Designing a Minibinder for a Bacterial AMIN Domain-Containing Protein

Our target was a bacterial AMIN domain-containing protein.

Target sequence: MMARFLGAALLCTLTLTGAQSAVAQSMEDEVKDMSWIGFQQFKEVSRVLVRTTEPVKYKVDTSKPNLVTLILENVNVPLKNNTRQLDTRFFDSPVRYIQPKVIEGPSPSVRIDIYLRRQVPFKEVQNDNVLSLDFQRQ

Starting binder sequence: QTVFEKKKEKNLELFNLLGDLDGDKEKEREAIRLYKEVKEMAAKPDPEETEEEKEGRHAIKGQLKAVENYVEELKKSQ

In silico complex, binder last:
Amino acid sequence: MMARFLGAALLCTLTLTGAQSAVAQSMEDEVKDMSWIGFQQFKEVSRVLVRTTEPVKYKVDTSKPNLVTLILENVNVPLKNNTRQLDTRFFDSPVRYIQPKVIEGPSPSVRIDIYLRRQVPFKEVQNDNVLSLDFQRQ
Amino acid sequence: QTVFEKKKEKNLELFNLLGDLDGDKEKEREAIRLYKEVKEMAAKPDPEETEEEKEGRHAIKGQLKAVENYVEELKKSQ
């Protein structure tokens, strides 16, 4: 019986959906890793810095007094100790505490709350894989 | 300079170095050494330690804990 060669077999080939979605995600929304988060104290600035595996998209929220929230988009924290609070009170810094937290979801985010003793100016700088917020010490 | 102030200074030196590694293997080895030194310093109470100094020493221990896994990864890459 030759009833099996119905072009039906060639139609669909699913050529379709899955491959397209995977490629799009790989090129644009690939999840990066936060390698570590740290604090540096210089003569004129206190720096909160984050190292990632690749440059990341981020947002900064200053809507609350004495709090700067840094949000890293499409970022995981593979080393769980990088979600521990950093206590910076003893470095003579306007920065008191740094609290990272992973925000779960289909696109993970990292929220980093930077608690200040007082409002101070700061500058955002991202060079390659290092994102920093440089707080004026006063 | 007090003993506690020396601990704070060494802890800051460690974190400044961790922020400036750039894949430099010599800096990585120094960060590993300095981590160990700061950890040992923070484990010991200061002579006649005040409550404020005790809280500061615990804060240093917390910061060391936060980077512990990263330092272990550096050790593996040596």

Every structure and outcome I describe was computed, and none was measured.

We began with Glu73→Asp, in the binder's third helix. The thing to know about this swap is that it left the predicted interaction with the target essentially alone. Neither side chain made a steady target contact, although the binder's Tyr70 came to rest against the target's Arg51. Shortening an acid that lay outside the interface apparently mattered little, and the starting sequence remained the working design.

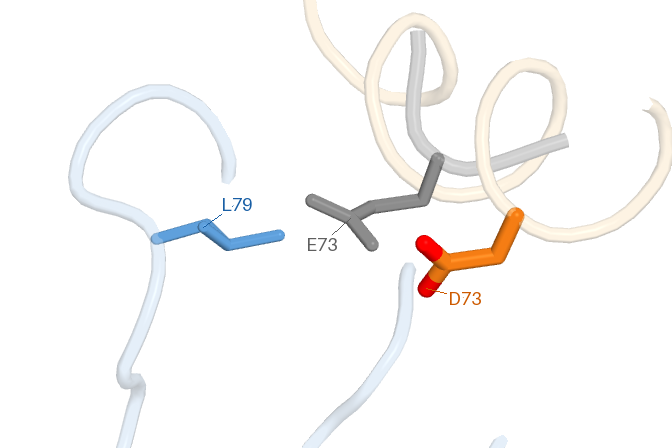
Glu73→Asp near the target's Leu79, with the old side chain in gray, the new one in orange and the target in blue. The close-ups each come from a single predicted structure, whose polar contacts are dashed; only those that persist from model to model count as bonds in the text.

The next variant paired Phe15→Asn, in the first helix, with Lys65→Ile, in the third. If I had to sum up the prediction in a word, it'd be better. Phe15 had lain against the target's Gly38, whereas the smaller, polar asparagine only brushed the target's Trp36, Phe39, Gln40 and Phe91. Ile65 did what the lysine had done, packing against the target's Arg84 and hydrogen-bonding through its backbone to the target's Asn81. Removing a positive charge beside an arginine may have helped, as may shedding a bulky ring, but I can't divide the credit. Both swaps entered the working design.

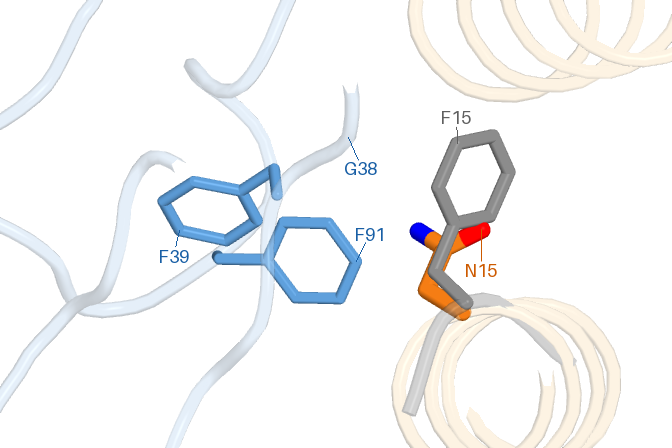
Phe15→Asn, with the target's Gly38, Phe39 and Phe91.

Carrying Tyr70→Phe in its third helix, the binder formed a predicted interaction that roughly matched the working design's. The ring still sat against Trp36, on a target strand, but without the hydroxyl it lost its hydrogen bond to the target's Arg51. The binder's Asn16 also stopped packing against the target's Gln40. I infer that the hydroxyl was dispensable while the ring stayed in place. We kept tyrosine.

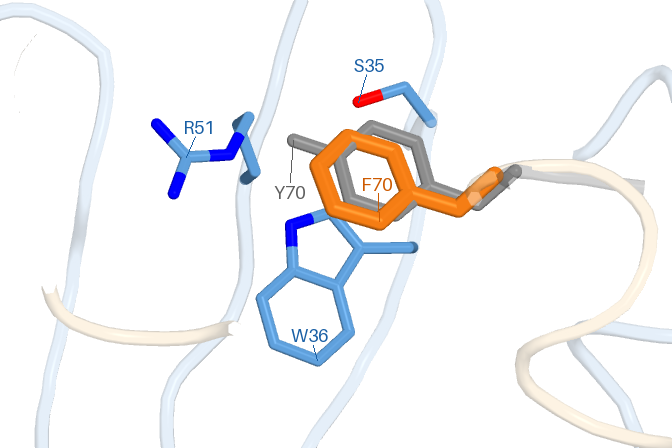
Tyr70→Phe, with the target's Ser35, Trp36 and Arg51.

Then came Glu68→Asp, also in the third helix, and the thing to know is that it greatly weakened the predicted interaction. Glu68 had only grazed the target's Asn81, yet the variant could not be placed on the target with confidence. Aspartate has less reach and is less comfortable in a helix, but so light a contact doesn't explain so large a loss. Glutamate stayed.

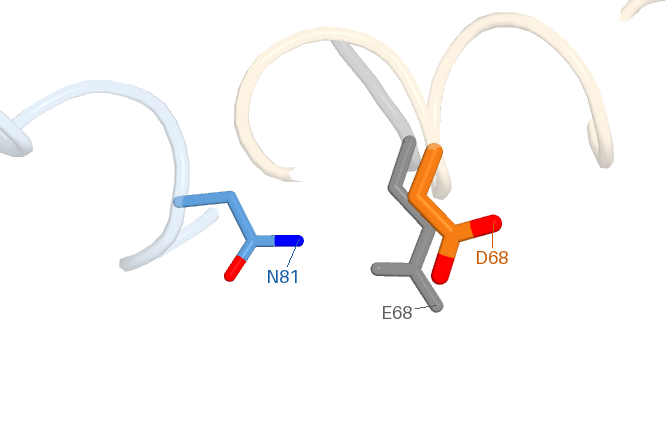
Glu68→Asp beside the target's Asn81.

For Leu18→Val in the first helix together with Ala59→Asp in the third, my summary of the prediction would be much worse. Leu18 had packed against the target's Trp36, and Ala59 against Asp87 and Phe90 in a target loop. The variant had no reliable bound arrangement. Valine may have fallen short of the tryptophan, or the new aspartate may have been repelled by the target's Asp87. Neither swap was kept.

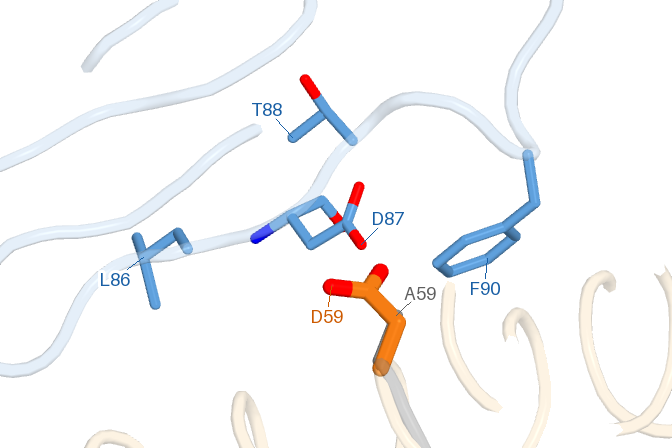
Ala59→Asp, with the variant laid onto the earlier design's pose beside the target's Leu86, Asp87, Thr88 and Phe90.

With Ile65→Leu, the binder's predicted interaction was weaker than the working design's. Leucine preserved both the backbone hydrogen bond to the target's Asn81 and the packing against its Arg84, so the contacts don't account for the difference. These side chains are isomers, and perhaps isoleucine's branch, closer to the backbone, fitted the spot better. We stayed with isoleucine.

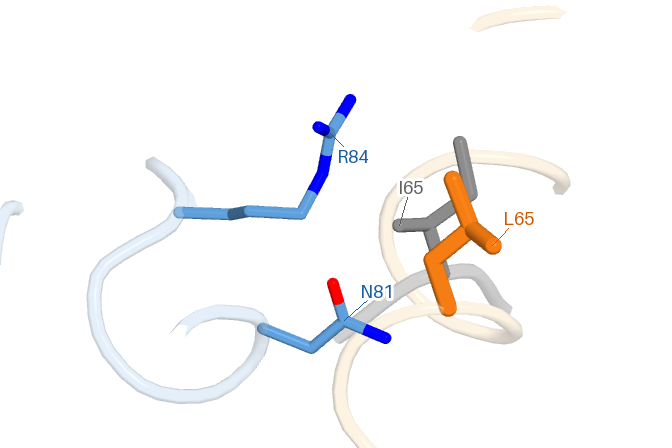
Ile65→Leu, with the target's Asn81 and Arg84.

At the same position, Ile65→Glu weakened the predicted interaction a great deal. Glutamate retained isoleucine's contacts and even added a salt bridge to the target's Arg84. A charged group pays a price for giving up water, and the bridge may not have repaid it. An attractive new contact was no guarantee of a better design, and we dropped the swap.

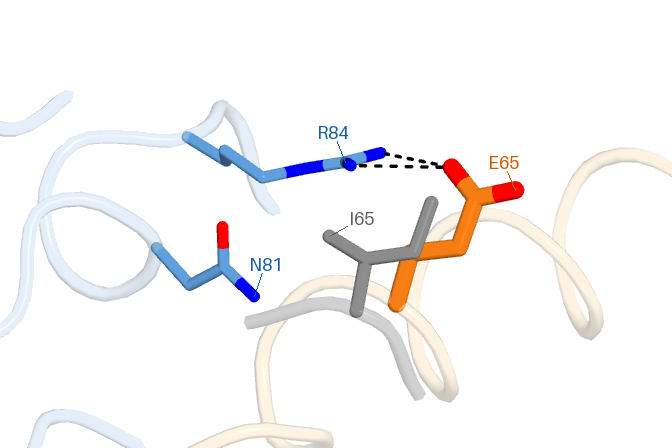
Ile65→Glu, with the target's Asn81 and Arg84.

Next were Asn11→Asp in the first helix and Ile60→Val in the third. In brief, the prediction was far worse. Asn11 had made only glancing contact with the target's Phe91, Ile60 had no steady target contact, and the variant found no convincing way to dock. A charge near an aromatic patch could have been costly, or the smaller valine could have loosened the binder's own packing, but those are guesses. Both were discarded.

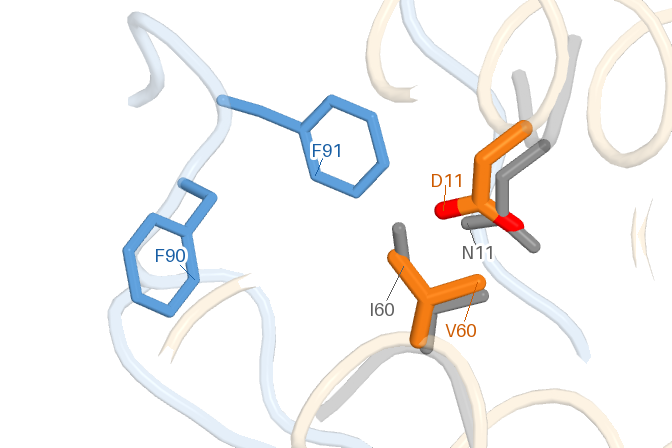
Asn11→Asp and Ile60→Val, with the target's Phe90 and Phe91.

Carrying the neighboring swaps Glu68→Ala and Asn69→Ile, the binder was predicted to hold the target less well than the working design did. Alanine gave up the light touch on the target's Asn81, and position 69 moved from the target's Leu79 to that same asparagine. The binder's Gly19 and Ala66 gained backbone hydrogen bonds to the target's Arg51 and Asn81, respectively. However, its Lys8 lost a hydrogen bond to the backbone of the target's Phe90, and its Ala59 lost contact with the target's Asp87. The losses along that loop may have outweighed the gains, and we kept neither swap.

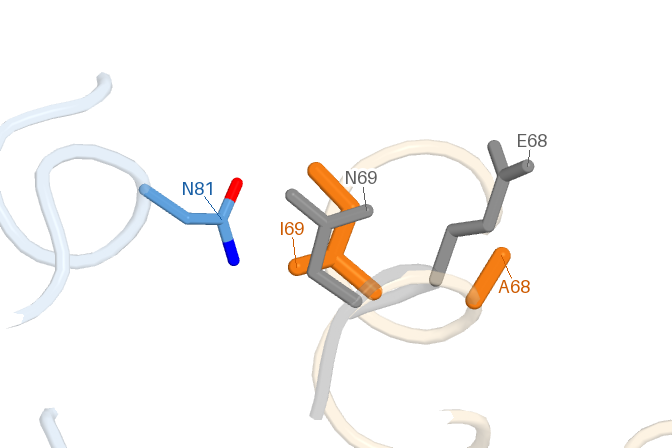
Asn69→Ile and Glu68→Ala near the target's Asn81, with the old binder laid onto the new pose.

What you should know about Leu18→Tyr with Glu68→Thr is that the pair weakened the predicted interaction. Tyrosine packed against the target's Trp36 as leucine had, and threonine, like glutamate, just skimmed the target's Asn81. The binder's Asn15 even gained a hydrogen bond to the backbone of the target's Phe39. These contacts offer no clear cause for the decline, and the working design stood.

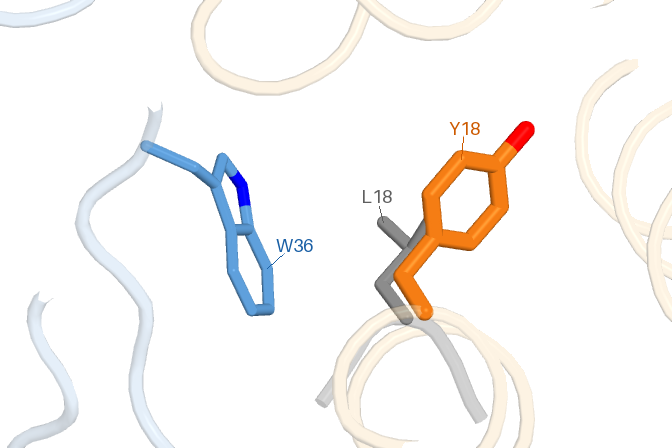
Leu18→Tyr beside the target's Trp36.

If I had to sum up Asp20→Leu, in the first helix, I'd say it was predicted to be much worse. The aspartate had been in only faint contact with the target's Gln40, but with leucine there was no trustworthy pose. A greasy side chain may have been ill suited to this polar edge, though the contacts can't establish that. Aspartate remained.

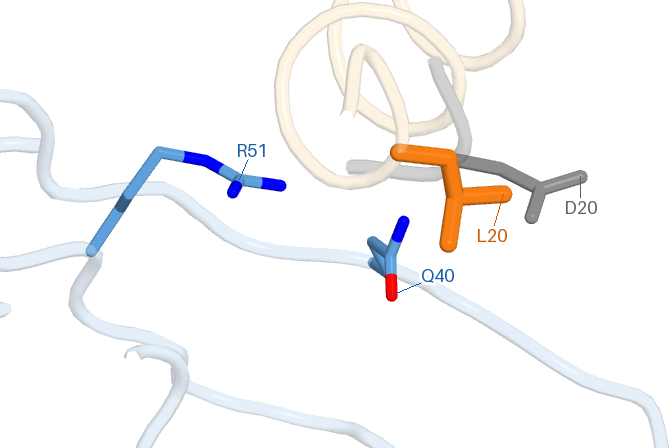
Asp20→Leu, with the target's Gln40 and Arg51.

With Phe4→Ala, early in the first helix, and Ile65→Met, the binder's predicted interaction fell far below the working design's. Phe4 had rested against the target's Phe90, and Ile65 against its Arg84, and the variant could not be confidently positioned. Alanine removed an aromatic ring, while methionine put a flexible chain in place of a compact, branched one. Either could have done the damage, and both were left behind.

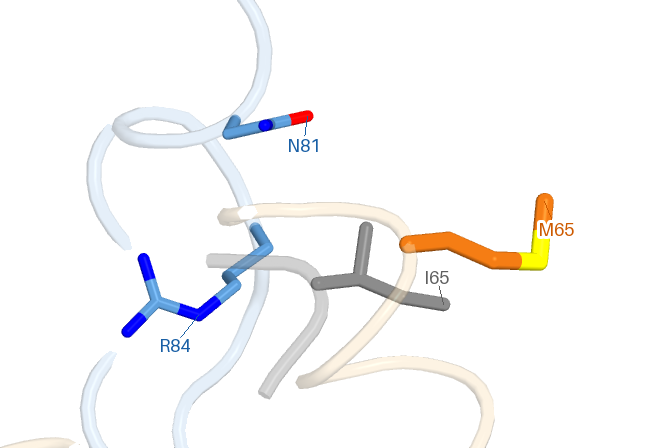
Ile65→Met, with the target's Asn81 and Arg84.

Glu55→Lys, in the third helix, came together with Ile65→Glu, and the pair sharply weakened the predicted interaction. Glu55 had formed a salt bridge with the target's Arg89, which lysine would be expected to repel. No dependable pose emerged. But glutamate at 65 had already been very costly alone, so I can't say what the lysine added. We kept neither.

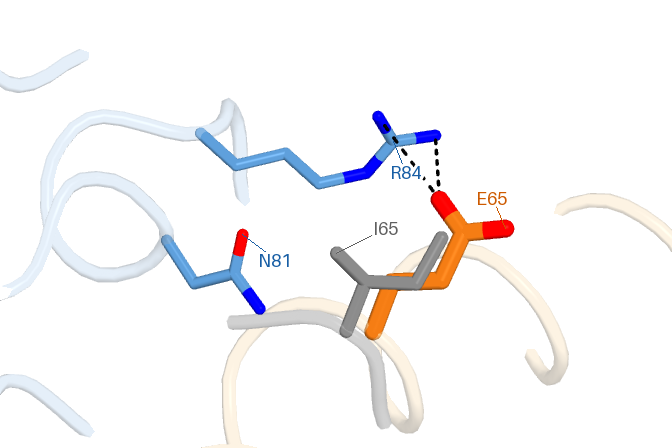
Ile65→Glu, with the target's Asn81 and Arg84.

For Gly19→Thr, in the first helix, my word for the prediction would be neutral. Glycine had lightly touched the target's Trp36, Gln40, Leu49 and Arg51. Threonine packed against the target's Gln41 and Phe42 instead, and the binder adopted a different pose. Possibly the original arrangement had no room for a side chain there, so the tie shouldn't be read as freedom to substitute. Glycine stayed.

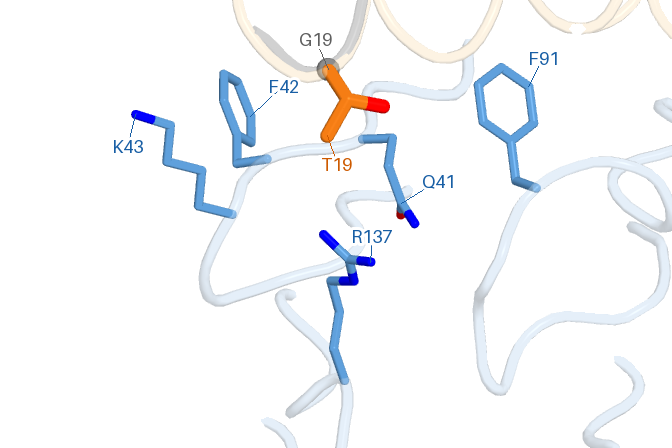
Gly19→Thr, with the old binder laid onto the new pose and the target's Gln41, Phe42, Lys43, Phe91 and Arg137.

Carrying Ala66→His and Val67→Leu in its third helix, the binder had a much weaker predicted interaction than the working design. Alanine had merely brushed the target's Asn81, Asn82, Arg84 and Leu86. Histidine pressed against the last three and hydrogen-bonded to the Arg84 backbone, while Leu67 kept valine's contact with the target's Trp36. Meanwhile, the binder's Ile65 traded its backbone hydrogen bond to the target's Asn81 for packing, and its Asn16 stopped packing against the target's Gln40. The added bulk may have disturbed a close fit, and both swaps were dropped.

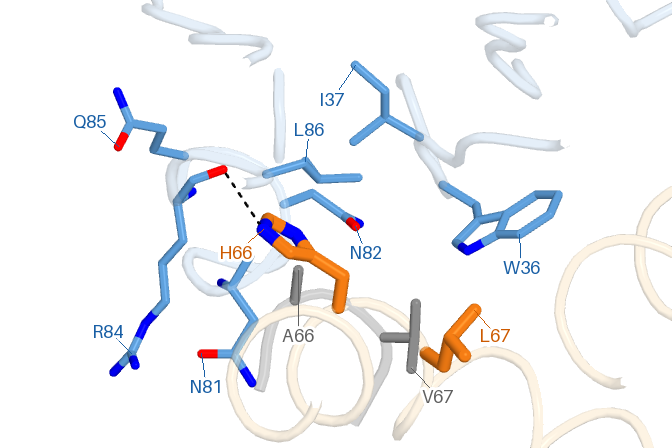
Ala66→His and Val67→Leu, with the target's Trp36, Ile37, Asn81, Asn82, Arg84, Gln85 and Leu86.

The point about Asn15→Gly is that it weakened the predicted interaction. Glycine still grazed the target's Trp36, Phe39 and Gln40, but no longer reached its Phe91. It may have left a gap or made the first helix too flexible. Smaller was evidently not always better here, and we retained asparagine.

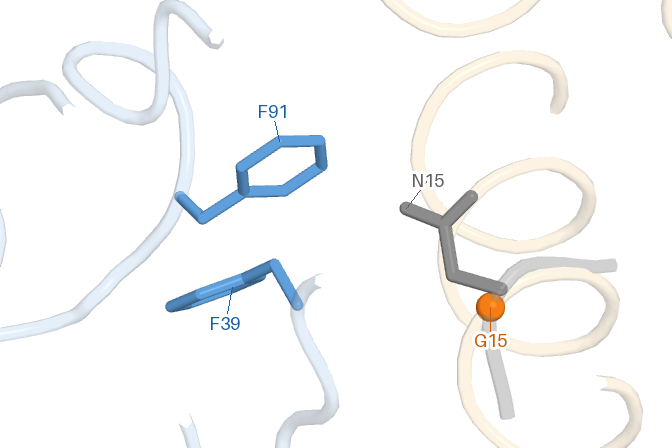
Asn15→Gly, with the target's Phe39 and Phe91.

Summing up Asn69→Ile on its own, the prediction was far worse. Isoleucine kept the packing against the target's Leu79 and added contact with its Asn81, so lost contacts weren't the explanation. Perhaps a branched, nonpolar side chain sat poorly beside the target's polar groups. The same swap had cost less alongside Ala68, a hint that these neighbors influenced each other. Asparagine stayed.

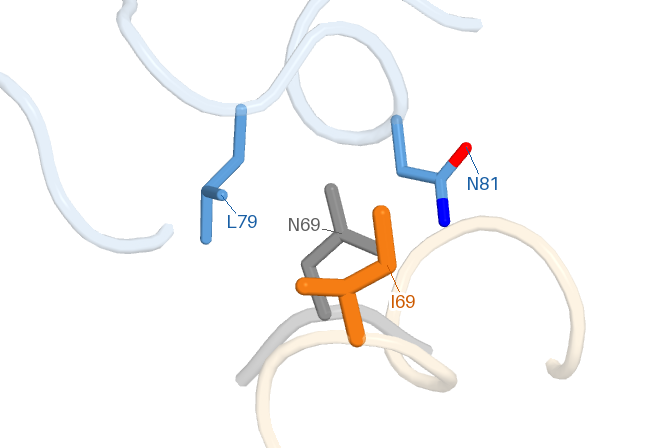
Asn69→Ile, with the target's Leu79 and Asn81.

With Gln63→Leu, in the third helix, the binder formed a predicted interaction far stronger than the working design's. Glutamine had hydrogen-bonded to the backbone of the target's Asp87. Leucine gave that up and nestled against the target's Leu86 and Phe91, and I infer that this hydrophobic patch was better served by a nonpolar partner. Elsewhere, the binder's Asn15 gained a backbone hydrogen bond to the target's Gln40, its Asn16 met the target's Phe42, and its Ile65 exchanged the backbone hydrogen bond to the target's Asn81 for packing. This variant became the working design.

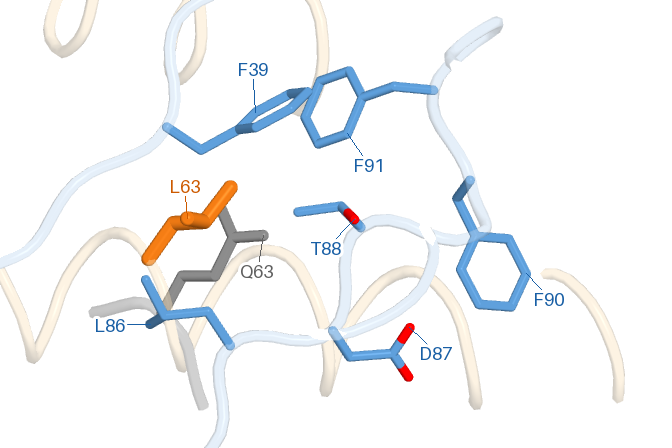
Gln63→Leu, with the target's Phe39, Leu86, Asp87, Thr88, Phe90 and Phe91.

On that background came Glu68→Lys with Asn69→Asp, which left the predicted interaction about where it was. Glu68 had by now formed a hydrogen bond to the target's Asn81, which lysine only brushed. Asp69 kept the contact with the target's Leu79, packed against its Asn81, and hydrogen-bonded to that side chain and to the target backbone at Lys80 and Asn81. The binder's Leu18 gained a backbone hydrogen bond to the target's Arg51, but the contacts just gained by the binder's Asn15, Asn16 and Ile65 disappeared. Gains and losses seem to have balanced, and we kept neither swap.

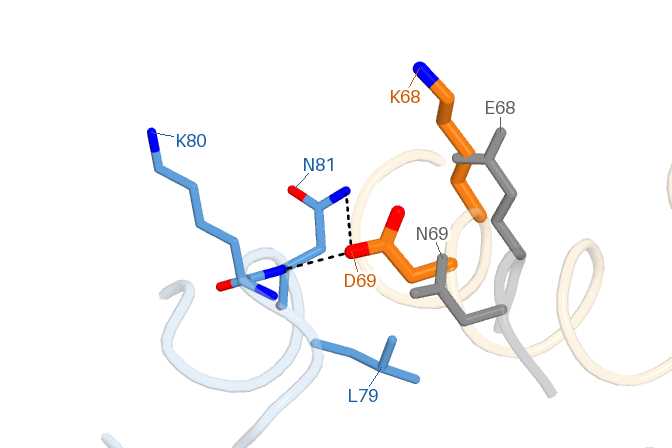
Asn69→Asp and Glu68→Lys, with the target's Leu79, Lys80 and Asn81.

The best design overall therefore carried Phe15→Asn, Lys65→Ile and Gln63→Leu. It was predicted to bind far better than the starting design, with a confidently modelled interface.

Final binder sequence: QTVFEKKKEKNLELNNLLGDLDGDKEKEREAIRLYKEVKEMAAKPDPEETEEEKEGRHAIKGLLIAVENYVEELKKSQ

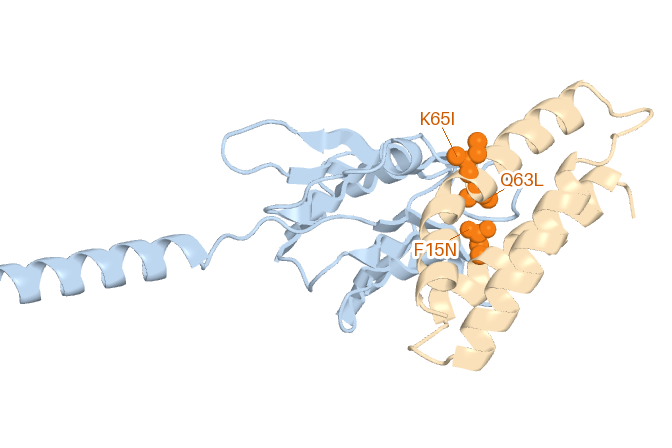
The whole final complex, with the target in pale blue, the binder in pale orange and the side chains that differ from the start as orange spheres.

So what does this target want? Above all, the predictions favored nonpolar cover for its Leu86, Phe90 and Phe91. Leucine at binder position 63 was the clearest gain, with the binder's Phe4, Leu12 and Ala59 on the same patch and its Lys8 hydrogen-bonded to the loop backbone. The target's Trp36 was met by the binder's Leu18, Val67 and an aromatic ring at 70, where tyrosine and phenylalanine did about equally well. Asparagines at binder positions 15 and 16 supplied hydrogen bonds around the target's Gln40 and Gln41. Near the target's Leu79, Asn81 and Arg84, the predictions favored isoleucine at binder position 65 and polar residues at 68 and 69, either glutamate with asparagine or lysine with aspartate.

They disfavored glutamate or leucine at binder position 65, glycine at 15, leucine at 20, isoleucine at 69 and a lone change to aspartate at 68. Paired swaps also counseled caution about enlarging 66 and 67, shrinking 4 or putting an acid at 59. The predictions favored side chains whose shape and polarity suited the surface, and an extra salt bridge or hydrogen bond was no substitute for that fit.